The target is ribosome-binding factor A from Chloroflexota, a bacterial protein that helps the small ribosomal subunit mature. The site spans helices, strands and loops, and it mixes exposed hydrophobic side chains with polar and charged ones.

Target sequence: MVNEARVRRIGDRIQQELSLVLQRKVADSRLAMVTVTAVDVDRELAYATIYITALGEEDRMNEVLRALEGARGYLRRELAARVRLRSFPQLRFRWDFSQERGARIDELLDMLKSERAGGEGETGEG

The starting design is a three-helix minibinder of 83 residues: SEEEERLFLINLEAALMLFFSHEAKKIKDPELRKRLRSNFKKAYQGFNEILLSGPGVSREEIFEALRELIRQVRRALEEVAAQ

Backbone model:
């Protein structure tokens, strides 16, 4: 049984490598502007649950998830080559529903707004 | 460490994408919303190319790209507040 710290590091590594693969090696236009927001790997390394969002209108969810399912075998193969494990987990894709998880995002937003509002001498560029 | 810094930046990028998406949905004018999304897309792609490039990318290049991404998020906030 893999301990919690190692499982978390594996998930973090998969998130990093998948972000690269999606940006550099996938040409499917349906997967443009797709962001991996988290990866949760179970303690048995059987499944890696990959949380996804994308820029666009609300109807992008089904389009993106369908494209990811079509590419699942390819993506697993690419990740297995980059993240060396004795047994690489199967991939599961889930949509990150920002509206339903808005409390965490709202906390980050409040922090960013507070920094800009309270910041003096920040050039902002904007 | 470098690995920890890279993961932090990837997570920050993801949070900025979720935040931008959340704010852009509040924009009532569809042409303005489309324009803001296009501008954010350019900043996002630029940051991704720098962040996920191999060695040789300076910290200054990374922060410049991050500032541009944050600027596009700020613009969305300002437009929501102004409508």
């Amino acid at each position: 049984m893999v301990n919690e710290a190692r499982v978390r590091r594996i998930g973090d590594r998969i998130q990093q490598e998948l972000s690269l693969v999606l940006q550099r090696k996938v040409a499917d236009s349906r997967l443009a502007m797709v962001t991996v927001t988290a990866v949760d790997v179970d303690r048995e390394l059987a499944y890696a649950t990959i949380y996804i969002t994308a820029l666009g209108e609300e109807d992008r969810m089904n389009e993106v998830l369908r494209a990811l399912e079509g590419a699942r075998g390819y993506l697993r193969r690419e990740l297995a080559a980059r993240v060396r494990l004795r047994s690489f987990p199967q991939l599961r894709f889930r949509w990150d529903f920002s509206q339903e998880r808005g409390a965490r995002i709202d906390e980050l937003l409040d922090m960013l707004k507070s920094e800009r509002a309270g910041g003096e001498g920040e050039t902002g560029e904007g | 460490s470098e690995e920890e810094e890279r993961l932090f930046l990837i997570n920050l990028e993801a949070a900025l994408m979720l935040f931008f998406s959340h704010e852009a949905k509040k924009i009532k004018d569809p042409e303005l919303r489309k324009r803001l999304r296009s501008n954010f897309k350019k900043a996002y792609q630029g940051f991704n190319e720098i962040l996920l490039s191999g060695p040789g990318v300076s910290r200054e290049e990374i922060f410049e790209a991050l500032r541009e991404l944050i600027r596009q998020v700020r613009r969305a906030l300002e437009e929501v507040a102004a409508q």

All structures and binding outcomes here are computed estimates, and none has been measured. Each step mutates the binder and is compared with the parent, meaning the best design so far.

## Step 1

What happens with L52M in helix 2 and I70L in helix 3?

Prediction: The design is predicted to bind more tightly and becomes the parent. Met52 keeps leucine's contacts with target Leu20 and Gln23, adding Ser19 and a backbone hydrogen bond with Arg24. Leu70 reaches target Leu109 and Leu112, whereas isoleucine has no lasting contact. The binder also shifts, so neither mutation can take sole credit.

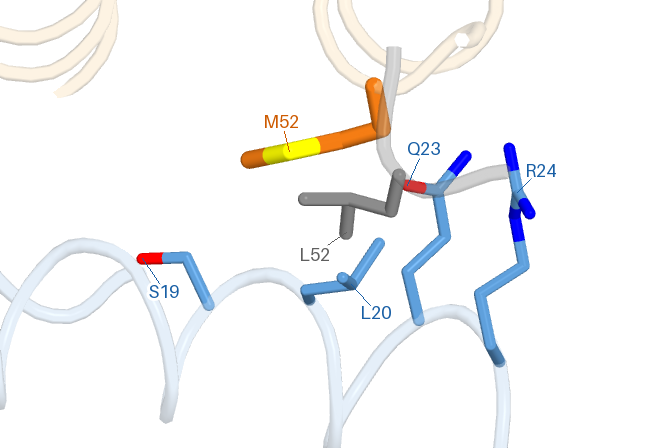
L52M beside target Ser19, Leu20, Gln23 and Arg24, with the old side chain gray, the new one orange and target residues blue. Only one of the repeated predictions is pictured each time, with dashes for its possible hydrogen bonds; the description keeps to bonds found in a majority of the models.

## Step 2

How do L16Q in helix 1 and K41F in helix 2 affect binding?

Prediction: Far weaker binding is expected, and no reliable bound arrangement emerges. In the parent, Leu16 rests against target Ile105, and Lys41 against target Met33. Polar glutamine may spoil the first contact, or a rigid ring may crowd the second.

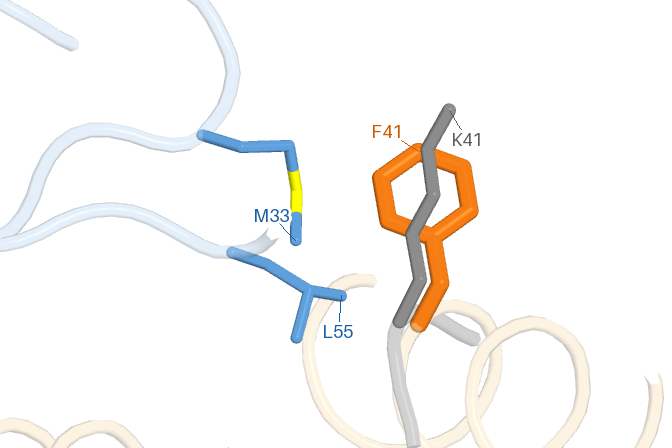
K41F with target Met33 and Leu55.

## Step 3

What does S21F do in helix 1?

Prediction: This variant is predicted to bind far more weakly and cannot be placed with confidence. Ser21 only grazes target Ala54 and Leu55, and there is probably too little room beside that loop for phenylalanine.

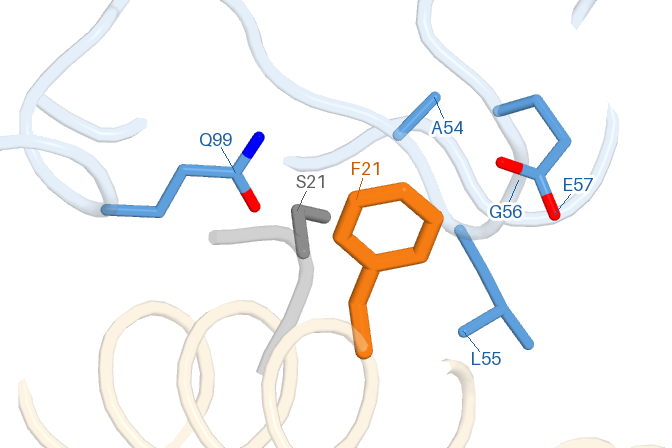
S21F near target Ala54, Leu55, Gly56 and Glu57.

## Step 4

What follows from L18M, M52F and L77K, one in each helix?

Prediction: Together they give tighter predicted binding, and all are kept. Met18 retains leucine's contacts with target Thr37, Thr53, Asp96 and Arg101 and adds Ser98. Phe52 keeps methionine's partners. Where Leu77 brushes target Leu109, Lys77 forms salt bridges with target Asp106 and Asp110. Both packing and charge pairing may contribute.

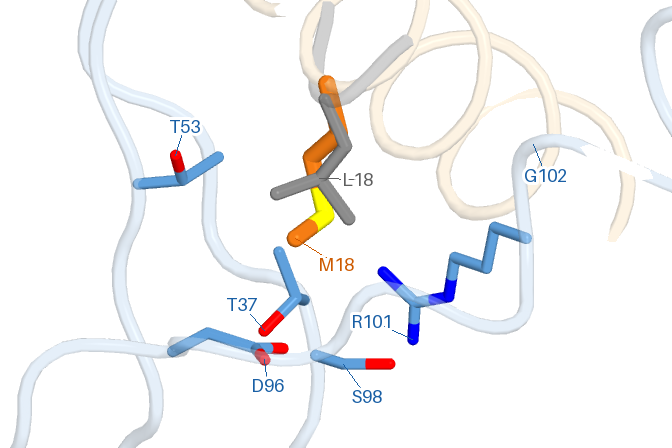
L18M among target Thr37, Thr53, Asp96, Ser98 and Arg101.

## Step 5

How does E3R in helix 1 fare with E49F and F52N in helix 2?

Prediction: The combination is predicted to bind much more weakly. Asn52 hydrogen-bonds to target Gln23 but gives up the ring's packing against Ser19, Leu20 and Gln23. Binder positions 3 and 49 lose backbone hydrogen bonds with target Gln16 and Arg24, respectively. Any of these losses could matter.

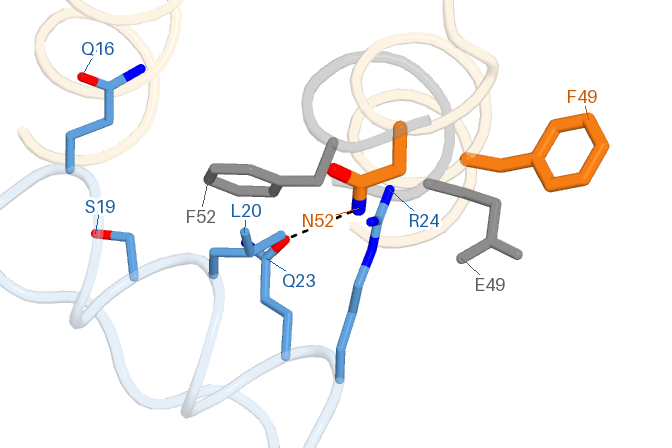
F52N and E49F with target Ser19, Leu20, Gln23 and Arg24.

## Step 6

What comes of A14G and M17Y in helix 1, together with F52L?

Prediction: Modelled binding is far weaker, with no dependable placement. In the parent, Ala14 meets target Thr37, Met17 lies across target Met33, Thr35, Thr53 and Leu55, and Phe52 covers target Leu20. Glycine may loosen the helix, tyrosine may crowd the interface, and leucine offers less surface.

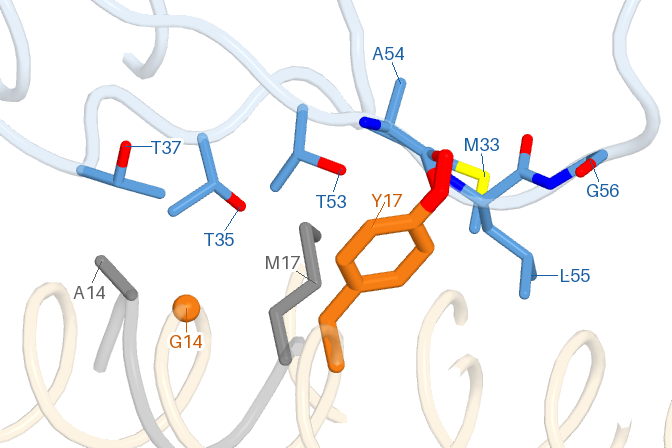
M17Y and A14G with target Met33, Thr35, Thr37, Thr53 and Leu55.

## Step 7

What is the effect of Y44W in helix 2?

Prediction: With tryptophan, the design is predicted to bind more tightly, and the mutation carries forward. Both rings lie against target Met33, although tyrosine's hydrogen bond to the target Val34 backbone disappears and binder Gln45 leaves Met33. The broader ring may cover this hydrophobic patch well enough to compensate.

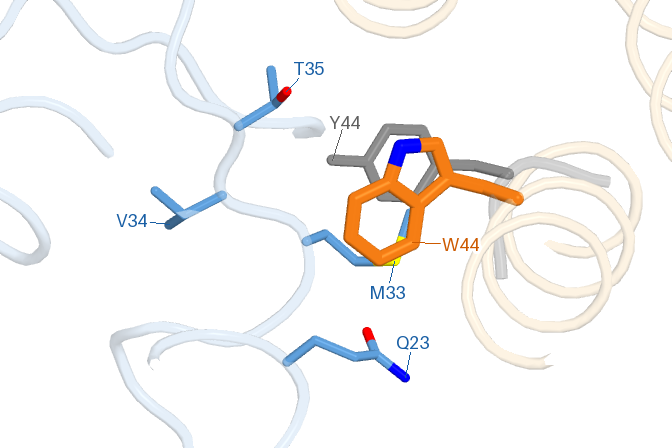
Y44W beside target Met33, Val34 and Thr35.

## Step 8

What happens when M17F and S21H in helix 1 join N48T in helix 2?

Prediction: Binding is predicted to weaken sharply. Phe17 adds target Thr53 to methionine's contacts, His21 hydrogen-bonds to the target Ala54 backbone, and Thr48 stays against target Gln23. These contacts do not explain the decline, though bulk at binder position 17 or 21 would fit steps 3 and 6.

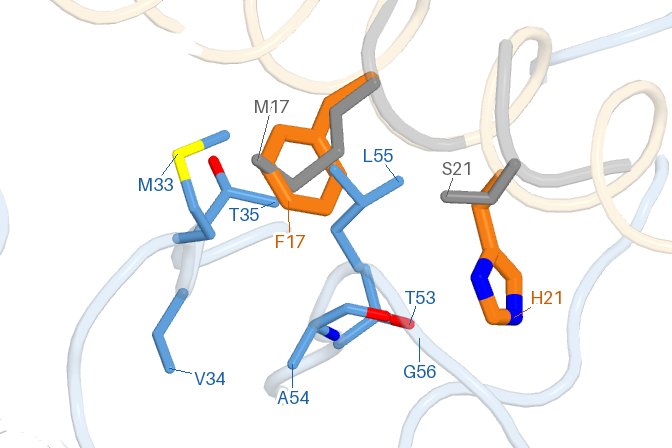
M17F and S21H with target Met33, Thr35, Thr53, Ala54 and Leu55.

## Step 9

How does K77R in helix 3 compare with the parent?

Prediction: Expected binding is essentially unchanged, so lysine stays. Arginine keeps the salt bridges with target Asp106 and Asp110, adding a hydrogen bond to the Asp106 backbone and contact with Leu109. The shared positive charge may be what counts.

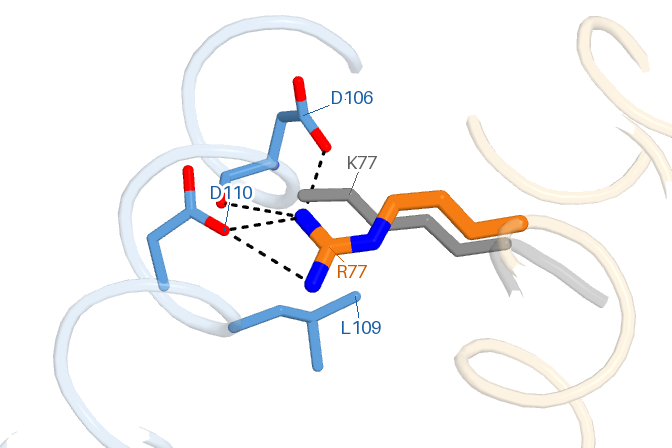
K77R with target Asp106, Leu109 and Asp110.

## Step 10

What does F40A do in helix 2?

Prediction: The alanine variant is predicted to bind far more weakly. Phe40 presses against target Leu55, which a methyl group scarcely reaches. Binder Phe19 also loses target Leu109, and binder Lys77 its salt bridge with target Asp110, suggesting that the ring helps seat the wider interface.

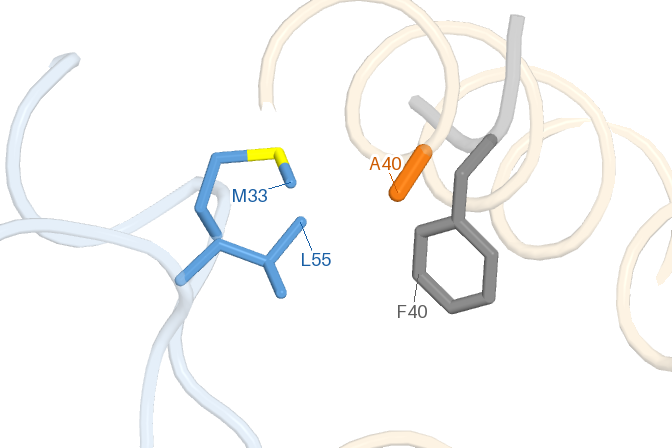
F40A beside target Met33 and Leu55.

## Step 11

What follows from E49I in helix 2?

Prediction: Computed binding stays about the same, and the parent is retained. Glu49 skims target Gln23 and Arg24, while isoleucine skims only Gln23. This position seems peripheral.

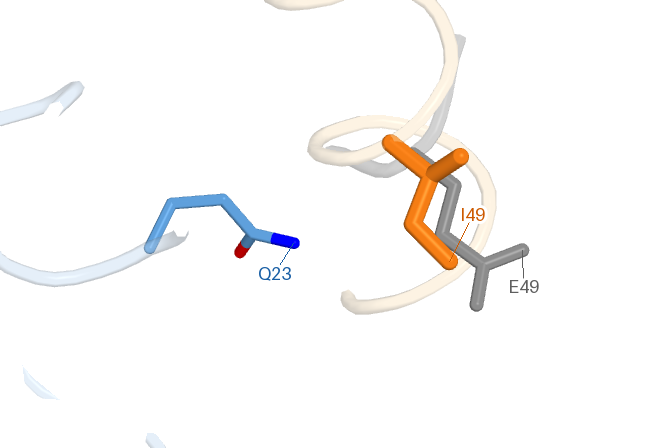
E49I near target Gln23.

## Step 12

How does F40T fare in helix 2?

Prediction: Much weaker binding is predicted. Threonine hardly reaches target Leu55, and binder Met17 loses target Met33, Thr35 and Ala54. Like alanine, this small side chain apparently cannot replace the ring's hydrophobic surface.

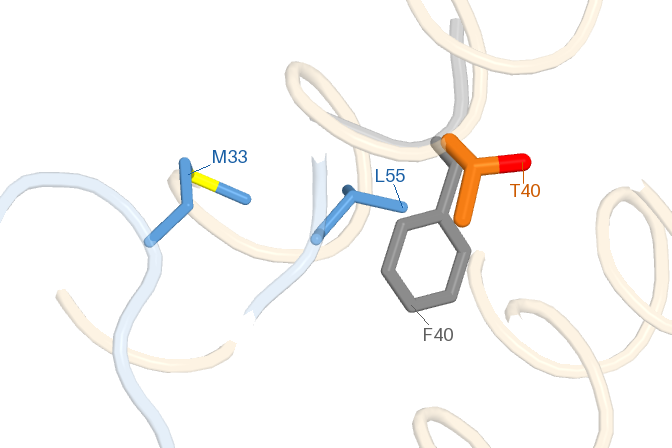
F40T beside target Met33 and Leu55.

## Step 13

What is the effect of H22Q in helix 1?

Prediction: This design is predicted to bind more tightly and replaces the parent. Histidine lightly touches target Ser98 and Gln99; glutamine does the same and also brushes Gly102. Elsewhere, binder Gln45 regains target Met33. Such modest changes leave the gain largely unexplained.

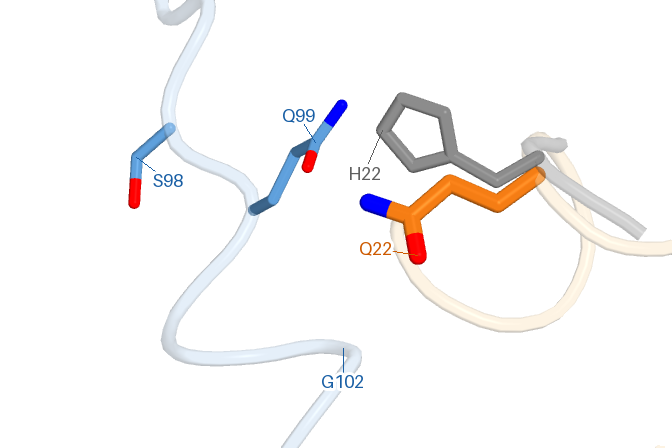
H22Q with target Ser98, Gln99 and Gly102.

## Step 14

What comes of A15N in helix 1, G54R in a loop and R67M in helix 3?

Prediction: The variant is predicted to bind more weakly. Asn15 keeps alanine's contact with target Ile105 and adds packing and a hydrogen bond with Arg101. Binder positions 54 and 67 have no persistent target contact before or after, so the contacts offer no clear cause.

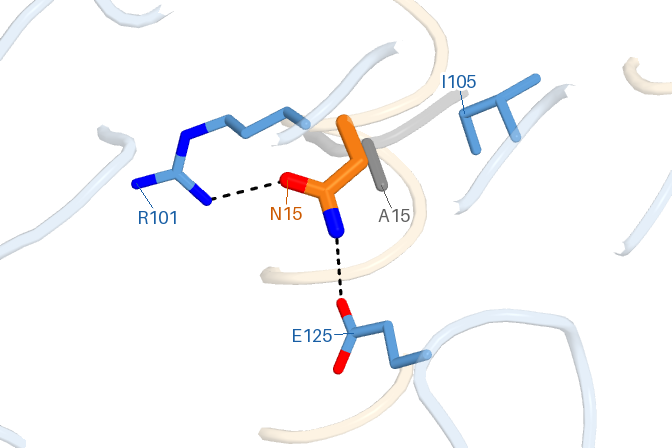
A15N with target Arg101, Ile105 and Glu125.

## Step 15

What does R67M do alone?

Prediction: Modelled binding is about level with the parent's, and the mutation is not kept. Neither side chain holds a contact with the target. The decline in step 14 therefore probably involves A15N, G54R or both.

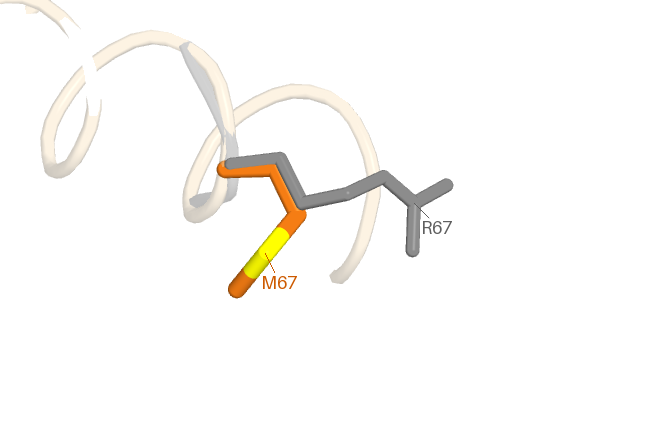
R67M, with no target residue near enough to show.

## Step 16

How does R74A in helix 3 affect binding?

Prediction: The design is predicted to bind about as tightly as the parent, which stays. Arg74 only grazes target Leu109 and Leu112, and alanine still grazes Leu109, so the long side chain appears to add little.

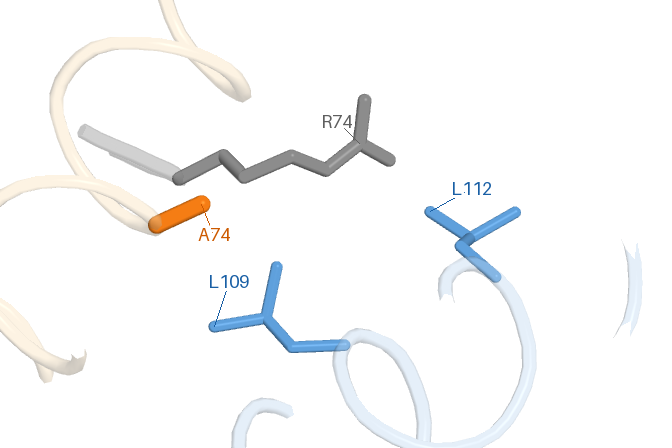
R74A near target Leu109 and Leu112.

## Step 17

What happens with L7F in helix 1 plus R37K and F52I in helix 2?

Prediction: Predicted binding falls steeply, and the complex has no trustworthy arrangement. The parent's Leu7 meets target Asp12, Gln15 and Gln16, its Arg37 pairs with target Glu57, and its Phe52 covers target Leu20. Each mutation preserves hydrophobicity or charge, so shape may be at fault, though the position responsible is unknown.

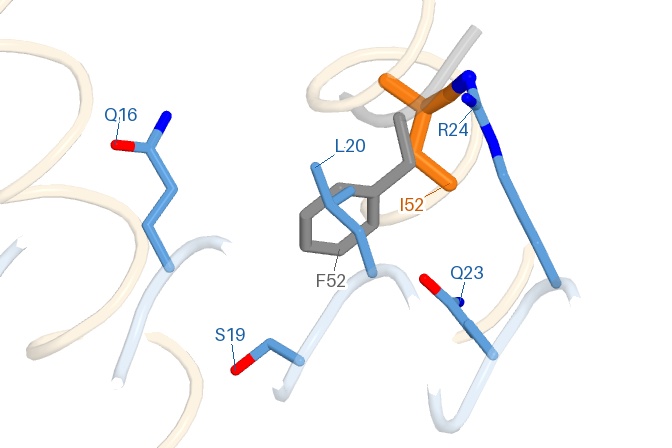
F52I with target Ser19, Leu20, Gln23 and Arg24.

## Step 18

How do R33Q and K41D fare in helix 2?

Prediction: With both, the design is predicted to bind far more weakly. Neutral Gln33 loses arginine's salt bridge with target Glu57. Asp41 still touches target Met33, but it reverses the charge and suits a helix less well. Either mutation could be responsible.

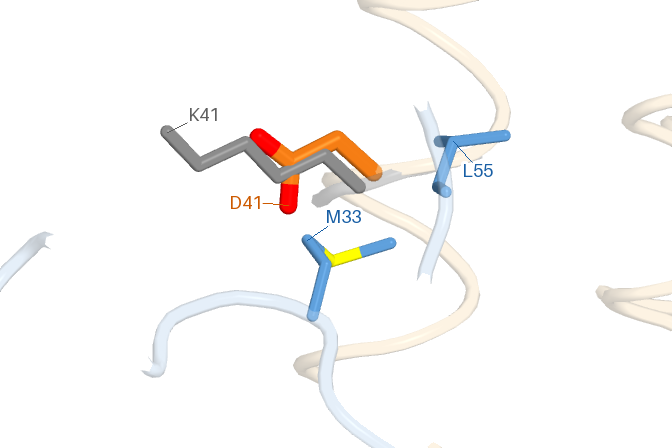
K41D with target Met33 and Leu55.

## Step 19

What follows from R6Q in helix 1 and F40W in helix 2?

Prediction: Far weaker binding is computed. Binder position 6 brushes target Gln16 either way. Trp40 keeps target Leu55 but loses Met33, while binder Phe19 loses target Gly102, Asp106 and Leu109. The larger ring may unseat the binder, although it is not tested alone.

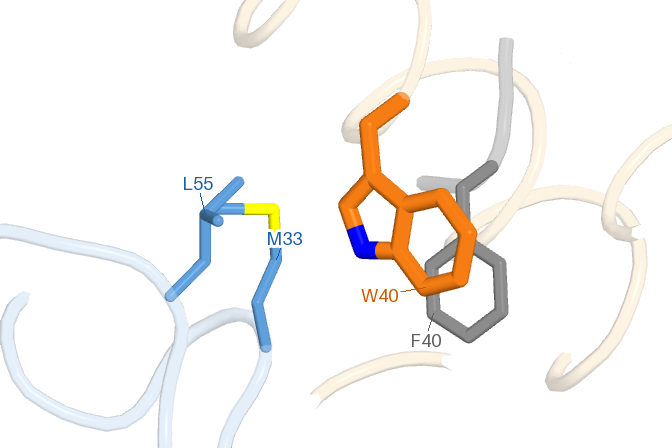
F40W beside target Met33 and Leu55.

## The resulting design

The best design comes from step 13 and is predicted to bind far more tightly than the start, with a confidently modelled interface. It carries L18M, H22Q, Y44W, L52F, I70L and L77K.

Final sequence: SEEEERLFLINLEAALMMFFSQEAKKIKDPELRKRLRSNFKKAWQGFNEILFSGPGVSREEIFEALRELLRQVRRAKEEVAAQ

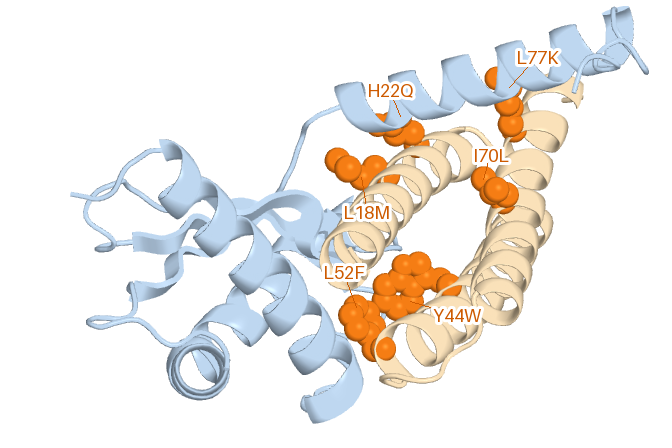
The final complex, with the target pale blue, the binder pale orange and side chains that differ from the start as orange spheres.

## What this target wants

The predictions favor well-fitted hydrophobic cover over target Met33 and Leu55, supplied by binder Met17, Phe20, Phe40 and Trp44. Single mutations support phenylalanine over small residues at 40 and tryptophan over tyrosine at 44. At the interface edge, they also favor glutamine over histidine at 22.

Around this core, the favored design places flexible Met18 by target Thr37 and Thr53, aromatic Phe52 on target Leu20, and nonpolar Ala15, Leu16 and Phe19 against target Ile105. Binder Leu7, Ile10 and Asn11 meet the target helix around Gln15. Positive charges face acidic residues: binder Arg33 and Arg37 pair with target Glu57, and lysine or arginine at 77 pairs with target Asp106 and Asp110. These preferences rest mostly on contacts and grouped mutations, so they are less certain.

The predictions argue against shrinking binder position 40 or putting a bulky ring at 21. More tentatively, they disfavor aromatics at 17, tryptophan at 40, a small polar residue at 52, and removing the positive charges at 33 and 41.